Scientist: The target is a DUF1476 family protein from Rhizobiaceae: MDTWRMVRRNKLVGMWAAQKLGLFGESATAYSNDLARGTLDVKRNDVLAIIRRDFDAAGVVQSREQILSVMTQSWLDAGRKTDSADASDAALVQIARNLQPR

The starting binder is a nanobody: DVQLVESGGGLVQAGGSLRLSCAASGFTFRPLQMYWGRQAPGKGREWVSGIEEGGDNVAYASSVKGRFTISRDNAKNTLYLQMNNLKPEDTALYYCARLDLDGGRFLAYWGQGTQVTVSS

Computed backbone of the complex, before any changes:
Amino acid sequence: MDTWRMVRRNKLVGMWAAQKLGLFGESATAYSNDLARGTLDVKRNDVLAIIRRDFDAAGVVQSREQILSVMTQSWLDAGRKTDSADASDAALVQIARNLQPR
Amino acid sequence: DVQLVESGGGLVQAGGSLRLSCAASGFTFRPLQMYWGRQAPGKGREWVSGIEEGGDNVAYASSVKGRFTISRDNAKNTLYLQMNNLKPEDTALYYCARLDLDGGRFLAYWGQGTQVTVSS
Repeated sequence: MDTWRMVRRNKLVGMWAAQKLGLFGESATAYSNDLARGTLDVKRNDVLAIIRRDFDAAGVVQSREQILSVMTQSWLDAGRKTDSADASDAALVQIARNLQPR
Repeated sequence: DVQLVESGGGLVQAGGSLRLSCAASGFTFRPLQMYWGRQAPGKGREWVSGIEEGGDNVAYASSVKGRFTISRDNAKNTLYLQMNNLKPEDTALYYCARLDLDGGRFLAYWGQGTQVTVSS
């Protein structure tokens, strides 16, 4: 039931993380979409760990608590019903379901 | 192994121009994005300008827009930054960076930088 909200949350967190990593344009979207594609994959859905790994690789300093705060705000934002019509979100949900292991 | 080597820095008077180069090597060239950053004495690092894979999309920090131009020569594996109408506040160590996304893993590489000093 909450797959759409989880994909949206991870997409929002991913865009924030991309900005911190210095990405812009299509590169930022690619990072965010890749993070969202892993939503249902247990090997790829630890969003906090992934972002911390990537920040460490890029030399970006953000505390675990700062990242968790963004994840919480992104979860709240993902629940807003007026922005649910984004076709890219639907495509990412379908891709995530197709990549899920049996 | 990716290596980035910047060159073209120097001392220039305000209003002048410089062209920075960043020679990239390492044989696997599939960057997500490359960018120029700078660090002034006693200040944090500042993102200056970026260029995406493919080379058609570029972006600039507001402080340099209209004065700096980023470009890339894929045949030479070289990134450029043309800096015009230089100001004393542009004085910094300029470095290039390469950002990759390899199988979902984010990787970042930096050069050591080249010094730009703009006198008034």

Where does it sit?

Colleague: On the target's Gly22–Gly25 loop and nearby helical residues, including Leu21, Glu26, Ser27, Tyr31, Asp54 and Ala58. Numbering is sequential along each chain, not an antibody scheme. Structures and outcomes alike are computed: a prediction, not an assay, decides each verdict.

Scientist: In the binder's CDR2, Glu52 lies against that loop, hydrogen-bonding to target Ser27 and the Glu26–Ser27 backbone. Does Glu52→Ser help, hurt or do neither?

Colleague: It hurts predicted binding. No reliable pose emerges, but serine may be too short to make those bonds.

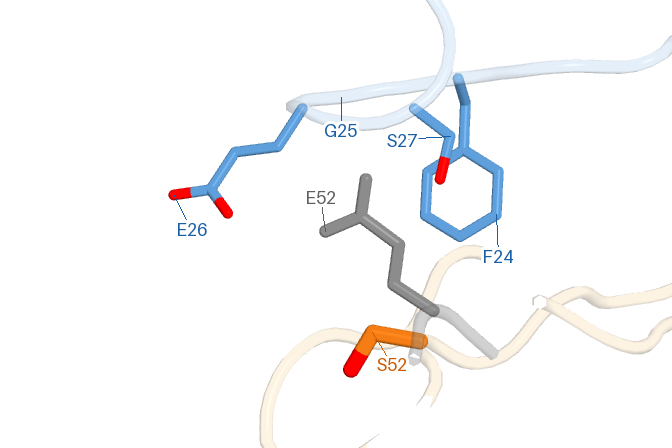
Glu52→Ser overlaid on the earlier pose, with the old side chain gray, the new one orange and target Phe24 through Ser27 blue. These views use one predicted model apiece and draw its polar contacts as dashes; the description keeps to bonds found in a majority of the models.

Scientist: In CDR3, Phe106 touches target Leu21, Leu23, Tyr31, Asp54 and Ala58. Does Phe106→Tyr reduce affinity?

Colleague: Yes, predicted affinity falls. The pose is uncertain; perhaps this largely hydrophobic patch accommodates a hydroxyl poorly.

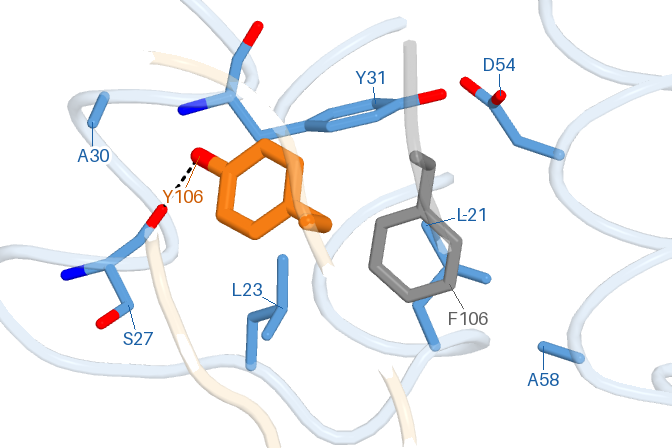
Phe106→Tyr among target Leu21, Leu23, Tyr31, Asp54 and Ala58.

Scientist: Leu99, also in CDR3, rests on target Leu23. Would Leu99→Tyr bind better or worse than the starting design?

Colleague: Far better in the prediction, so it becomes the current lead. Tyrosine keeps that contact, reaches target Leu21 and Ala58, and hydrogen-bonds to Leu21's backbone. Its ring probably fills space while its hydroxyl anchors it. Binder Gly104 also gains a backbone hydrogen bond to target Asp34.

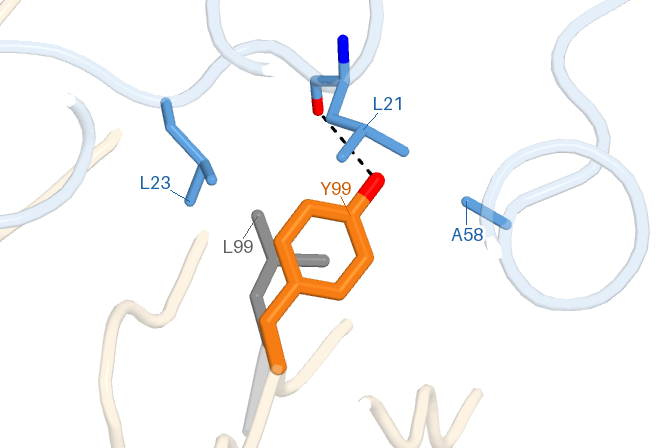
Leu99→Tyr beside target Leu21, Leu23 and Ala58.

Scientist: CDR1's Leu32 touches target Leu23 and Ser27, and CDR3's Gly103 grazes target Asp34. Is Leu32→Ile + Glu52→Arg + Gly103→Met a gain, a loss or neutral?

Colleague: A large predicted loss, without a dependable pose. Arginine cannot accept hydrogen bonds as glutamate does, which may contribute, but no edit is isolated.

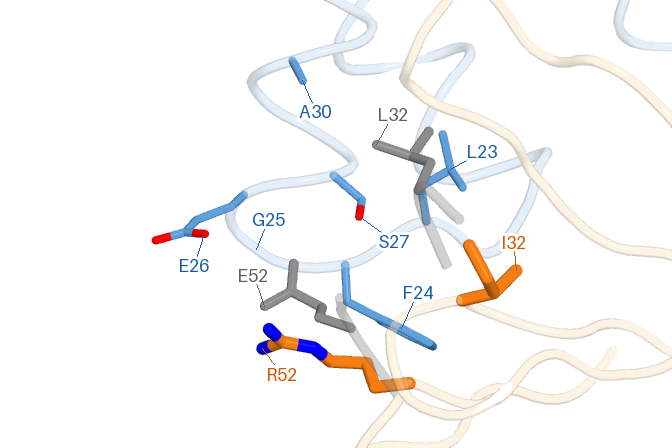
Leu32→Ile + Glu52→Arg near target Leu23 through Ser27.

Scientist: CDR1's Met34 has no stable contact. Binder Phe106 now touches target Leu21, Tyr31 and Asp54, and CDR3's Ala108 touches target Ala57. Is Met34→Glu + Phe106→Leu + Ala108→Val worth synthesizing for tighter binding?

Colleague: Likely so: predicted binding improves, and all three edits join the current lead. Leucine keeps the ring's partners, valine adds target Ala58, and binder Leu101 gains contact with target Tyr31. A snugger hydrophobic fit is plausible, though the credit cannot be divided.

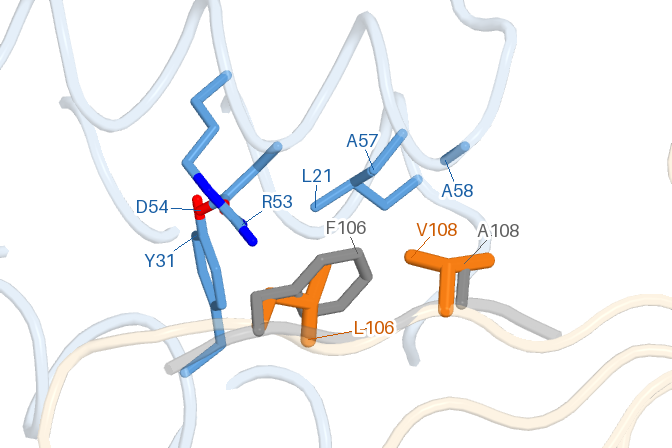
Phe106→Leu + Ala108→Val with target Leu21, Tyr31, Asp54, Ala57 and Ala58.

Scientist: CDR2's Asn57 leans on target Phe24. After Asn57→Ser, does the binder attach better?

Colleague: No, it is modelled to attach about as before, so the current lead stays. Serine only brushes Phe24, suggesting that this contact matters little.

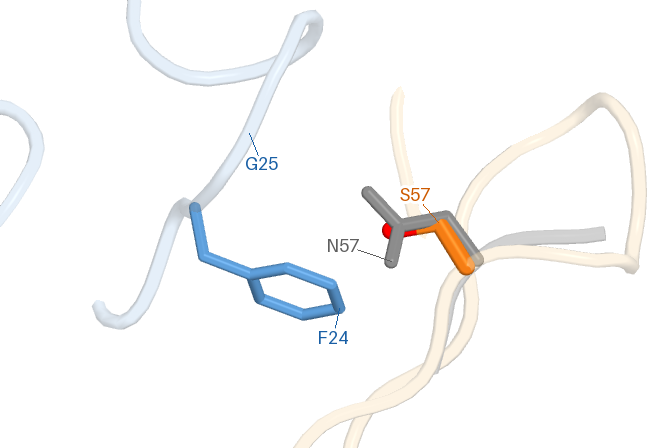
Asn57→Ser beside target Phe24 and Gly25.

Scientist: CDR2's Val58 grazes target Phe24, and CDR3's Arg105 sits near the similarly charged target Arg53. How do you rate Glu52→Pro + Val58→Ile + Arg105→His?

Colleague: It hurts predicted binding greatly. Histidine hydrogen-bonds to target Arg53, but isoleucine makes no lasting contact, and proline loses glutamate's hydrogen bonds. Those missing bonds may outweigh any relief of repulsion.

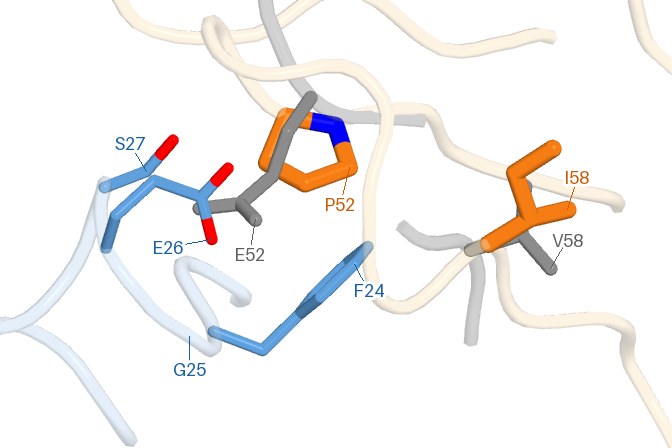
Glu52→Pro + Val58→Ile near target Phe24 through Ser27.

Scientist: CDR1's Gln33 hydrogen-bonds to the backbone of target Gly22 and Phe24. Does Gln33→Leu + Glu52→Asp + Val58→Thr reduce affinity?

Colleague: Yes, computed affinity drops. Leucine touches target Leu23 and Phe24, while aspartate and threonine merely skim Phe24. Losing the hydrogen bonds from binder positions 33 and 52 is a likely cause.

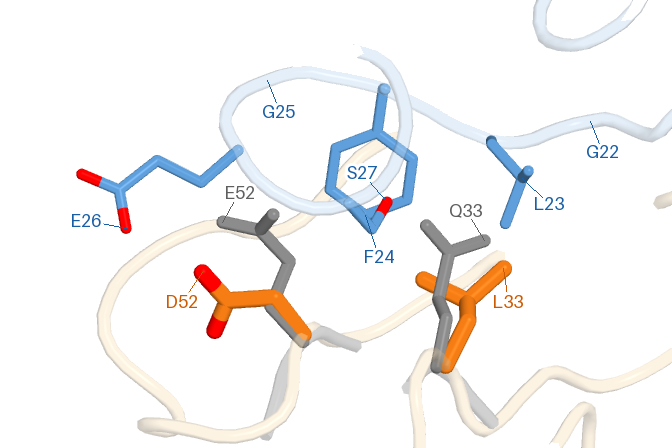
Gln33→Leu + Glu52→Asp along target Gly22 through Ser27.

Scientist: At those same positions, would Gln33→Phe + Glu52→Asp + Val58→Thr bind better or worse than the current lead?

Colleague: Neither; predicted binding is about the same, and the mutant is not kept. Phenylalanine contacts target Leu23, Phe24 and Ser27, and aspartate bonds to target Glu26's backbone despite their like charges. The backbones of binder Glu53 and Gly54 gain bonds to target Ser27 and Glu26, possibly compensating. Only position 33 differs from the previous mutant, so phenylalanine suits this combination better than leucine.

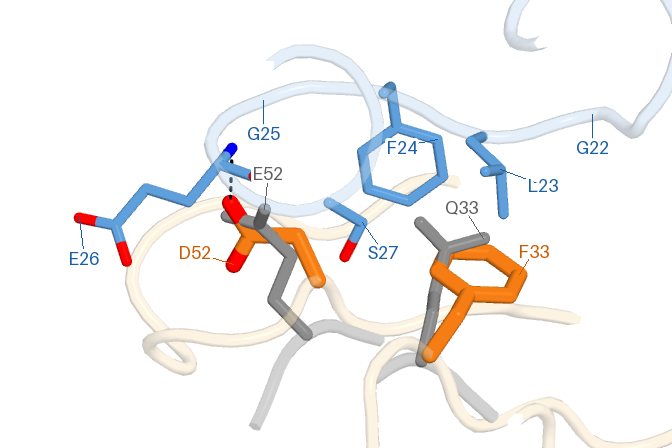
Gln33→Phe + Glu52→Asp along target Gly22 through Ser27.

Scientist: And Gln33→Phe alone, replacing that loop-bonding amide: gain, loss or neutral?

Colleague: A predicted loss. The ring touches target Gly22 through Phe24 without hydrogen bonds, and binder Glu52 loses its bonds to target Ser27. Phenylalanine's effect apparently depends on the accompanying edits.

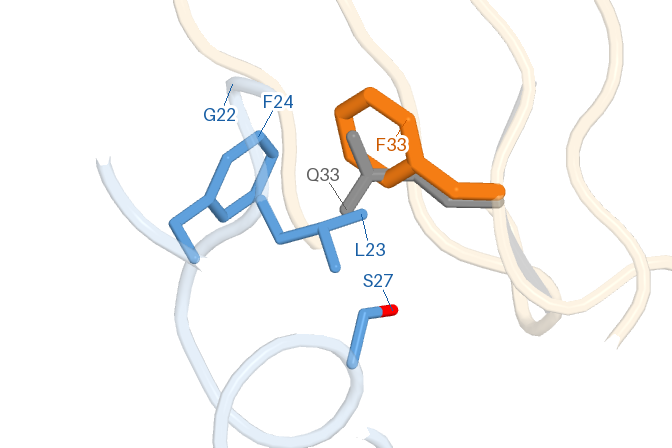
Gln33→Phe beside target Gly22, Leu23, Phe24 and Ser27.

Scientist: CDR1's Pro31 has no consistent partner, unlike binder Gln33 on the loop. Is Pro31→Ala + Gln33→Phe + Arg105→Thr worth making?

Colleague: No, it is expected to bind worse. Alanine finds no steady partner either, and threonine rests against target Arg53 without repulsion. Glutamine's hydrogen bonds disappear, as does one from binder Glu52 to target Ser27, which may explain the decline.

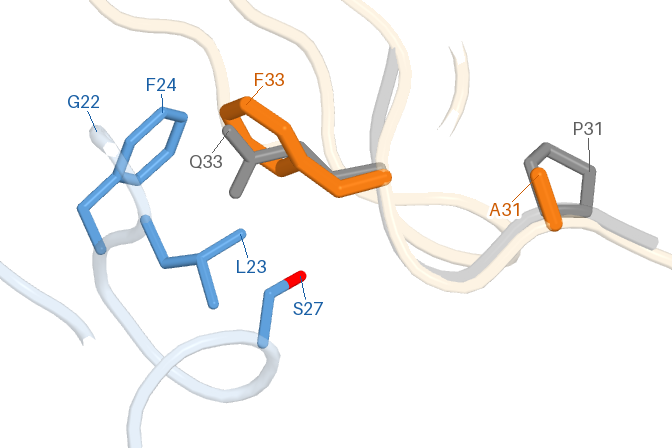
Pro31→Ala + Gln33→Phe with target Gly22, Leu23, Phe24 and Ser27.

Scientist: CDR3's Leu101 lies against target Tyr31 and Asp34. Does the binder attach better after Leu101→Tyr?

Colleague: No, it is predicted to attach far less well, although tyrosine keeps both partners and hydrogen-bonds to Asp34. Binder Leu106 loses target Tyr31, hinting at crowding, but the contacts hardly explain so large a drop.

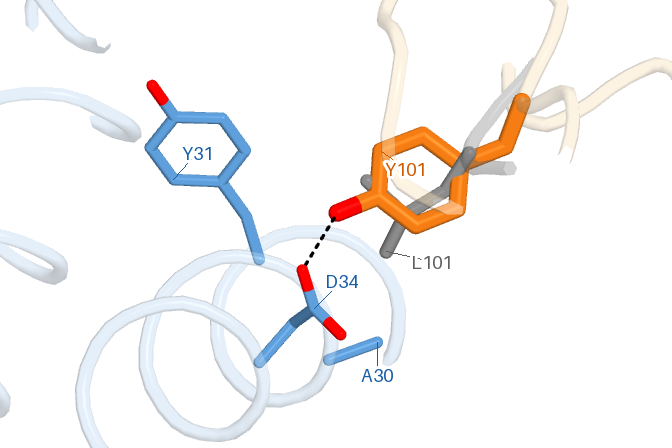
Leu101→Tyr beside target Ala30, Tyr31 and Asp34.

Scientist: CDR2's Gly50 skims target Phe24, which binder Gln33 also touches. Does Gln33→His + Gly50→Met + Arg105→Asp help or hurt?

Colleague: It hurts modelled binding badly and leaves no trustworthy pose. Aspartate could attract target Arg53, but added bulk near Phe24 or the loss of glutamine might override that.

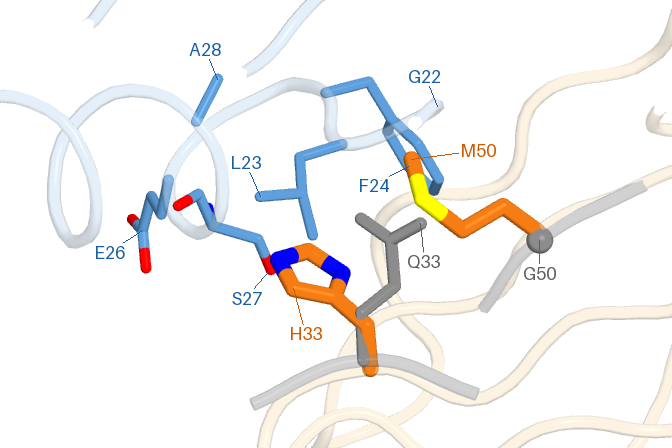
Gln33→His + Gly50→Met overlaid on the earlier pose, near target Gly22, Leu23, Phe24 and Ser27.

Scientist: CDR2's Ile51 just reaches target Phe24, while binder Glu52 and Tyr99 both bond to target backbone. Does Ile51→Met + Glu52→Ile + Tyr99→Trp reduce affinity?

Colleague: Yes, predicted affinity falls sharply. Methionine stays marginal, isoleucine packs without hydrogen bonds, and tryptophan retains only target Leu23. Removing two polar anchors together is probably costly.

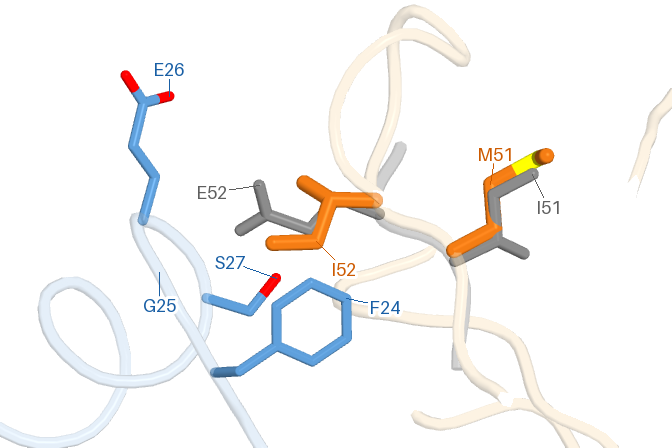
Ile51→Met + Glu52→Ile near target Phe24 through Ser27.

Scientist: Binder Glu52 and Asn57 press on target Phe24, with Val58 just grazing it. Would Glu52→Asp + Asn57→Asp + Val58→Thr bind better or worse?

Colleague: Worse, by prediction. Binder positions 57 and 58 keep their contacts, but Asp52 only brushes target Phe24 and Ser27. Being one carbon shorter, it may fail to reach its hydrogen-bond partners here.

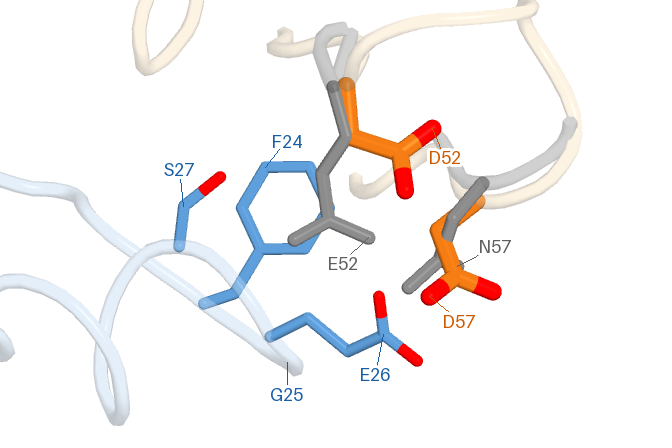
Glu52→Asp + Asn57→Asp near target Phe24 through Ser27.

Scientist: CDR2's Ala59 also sits against target Phe24. How would you label Gln33→Trp + Val58→Phe + Ala59→Met?

Colleague: A large computed loss. With no convincing pose the cause is unclear, though three larger side chains could overcrowd the loop.

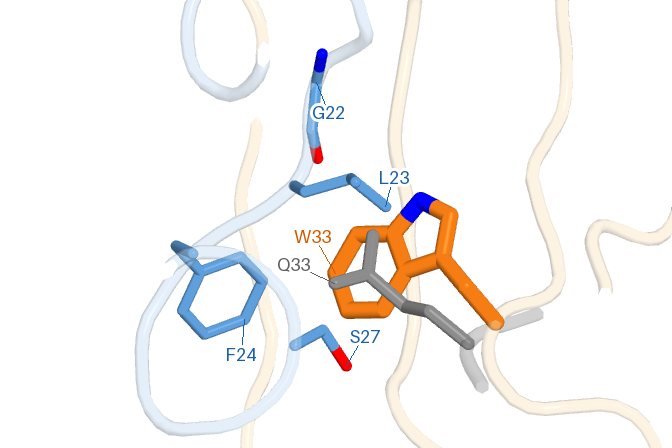
Gln33→Trp beside target Gly22, Leu23, Phe24 and Ser27.

Scientist: Which design comes out best?

Colleague: The one carrying Met34→Glu + Tyr at position 99 (Leu99→Tyr) + Phe106→Leu + Ala108→Val. It is predicted to bind far better than the start, with moderate confidence in its interface: DVQLVESGGGLVQAGGSLRLSCAASGFTFRPLQEYWGRQAPGKGREWVSGIEEGGDNVAYASSVKGRFTISRDNAKNTLYLQMNNLKPEDTALYYCARYDLDGGRLLVYWGQGTQVTVSS

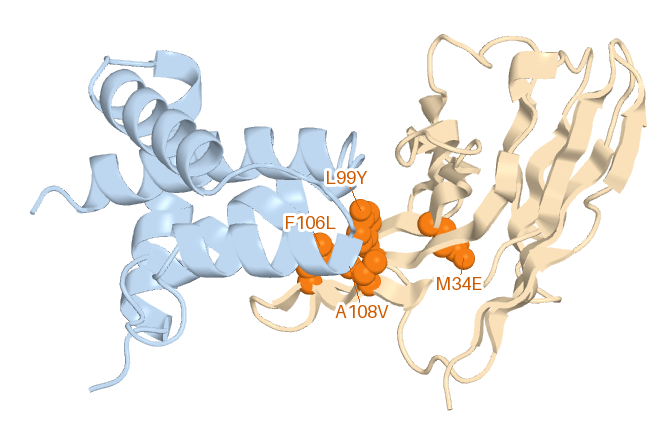
The final complex, with the target pale blue, the binder pale orange and the changed side chains as orange spheres.

Scientist: What does this target want from a binder?

Colleague: The predictions favor hydrogen bonds to its backbone: from binder Gln33 to target Gly22 and Phe24, binder Glu52 to target Glu26 and Ser27, and binder Tyr99 to target Leu21. Beside these, they favor aliphatic side chains, with binder Leu101 and Leu106 on target Tyr31, and binder Val108 on target Ala57 and Ala58. Binder position 57 tolerates serine.

They disfavor tyrosine at binder positions 101 and 106, and combinations that add bulk around target Phe24. They also favor leaving binder Gln33 and Glu52 alone: every mutant replacing either fares worse, except one combination that finds other backbone bonds and only breaks even.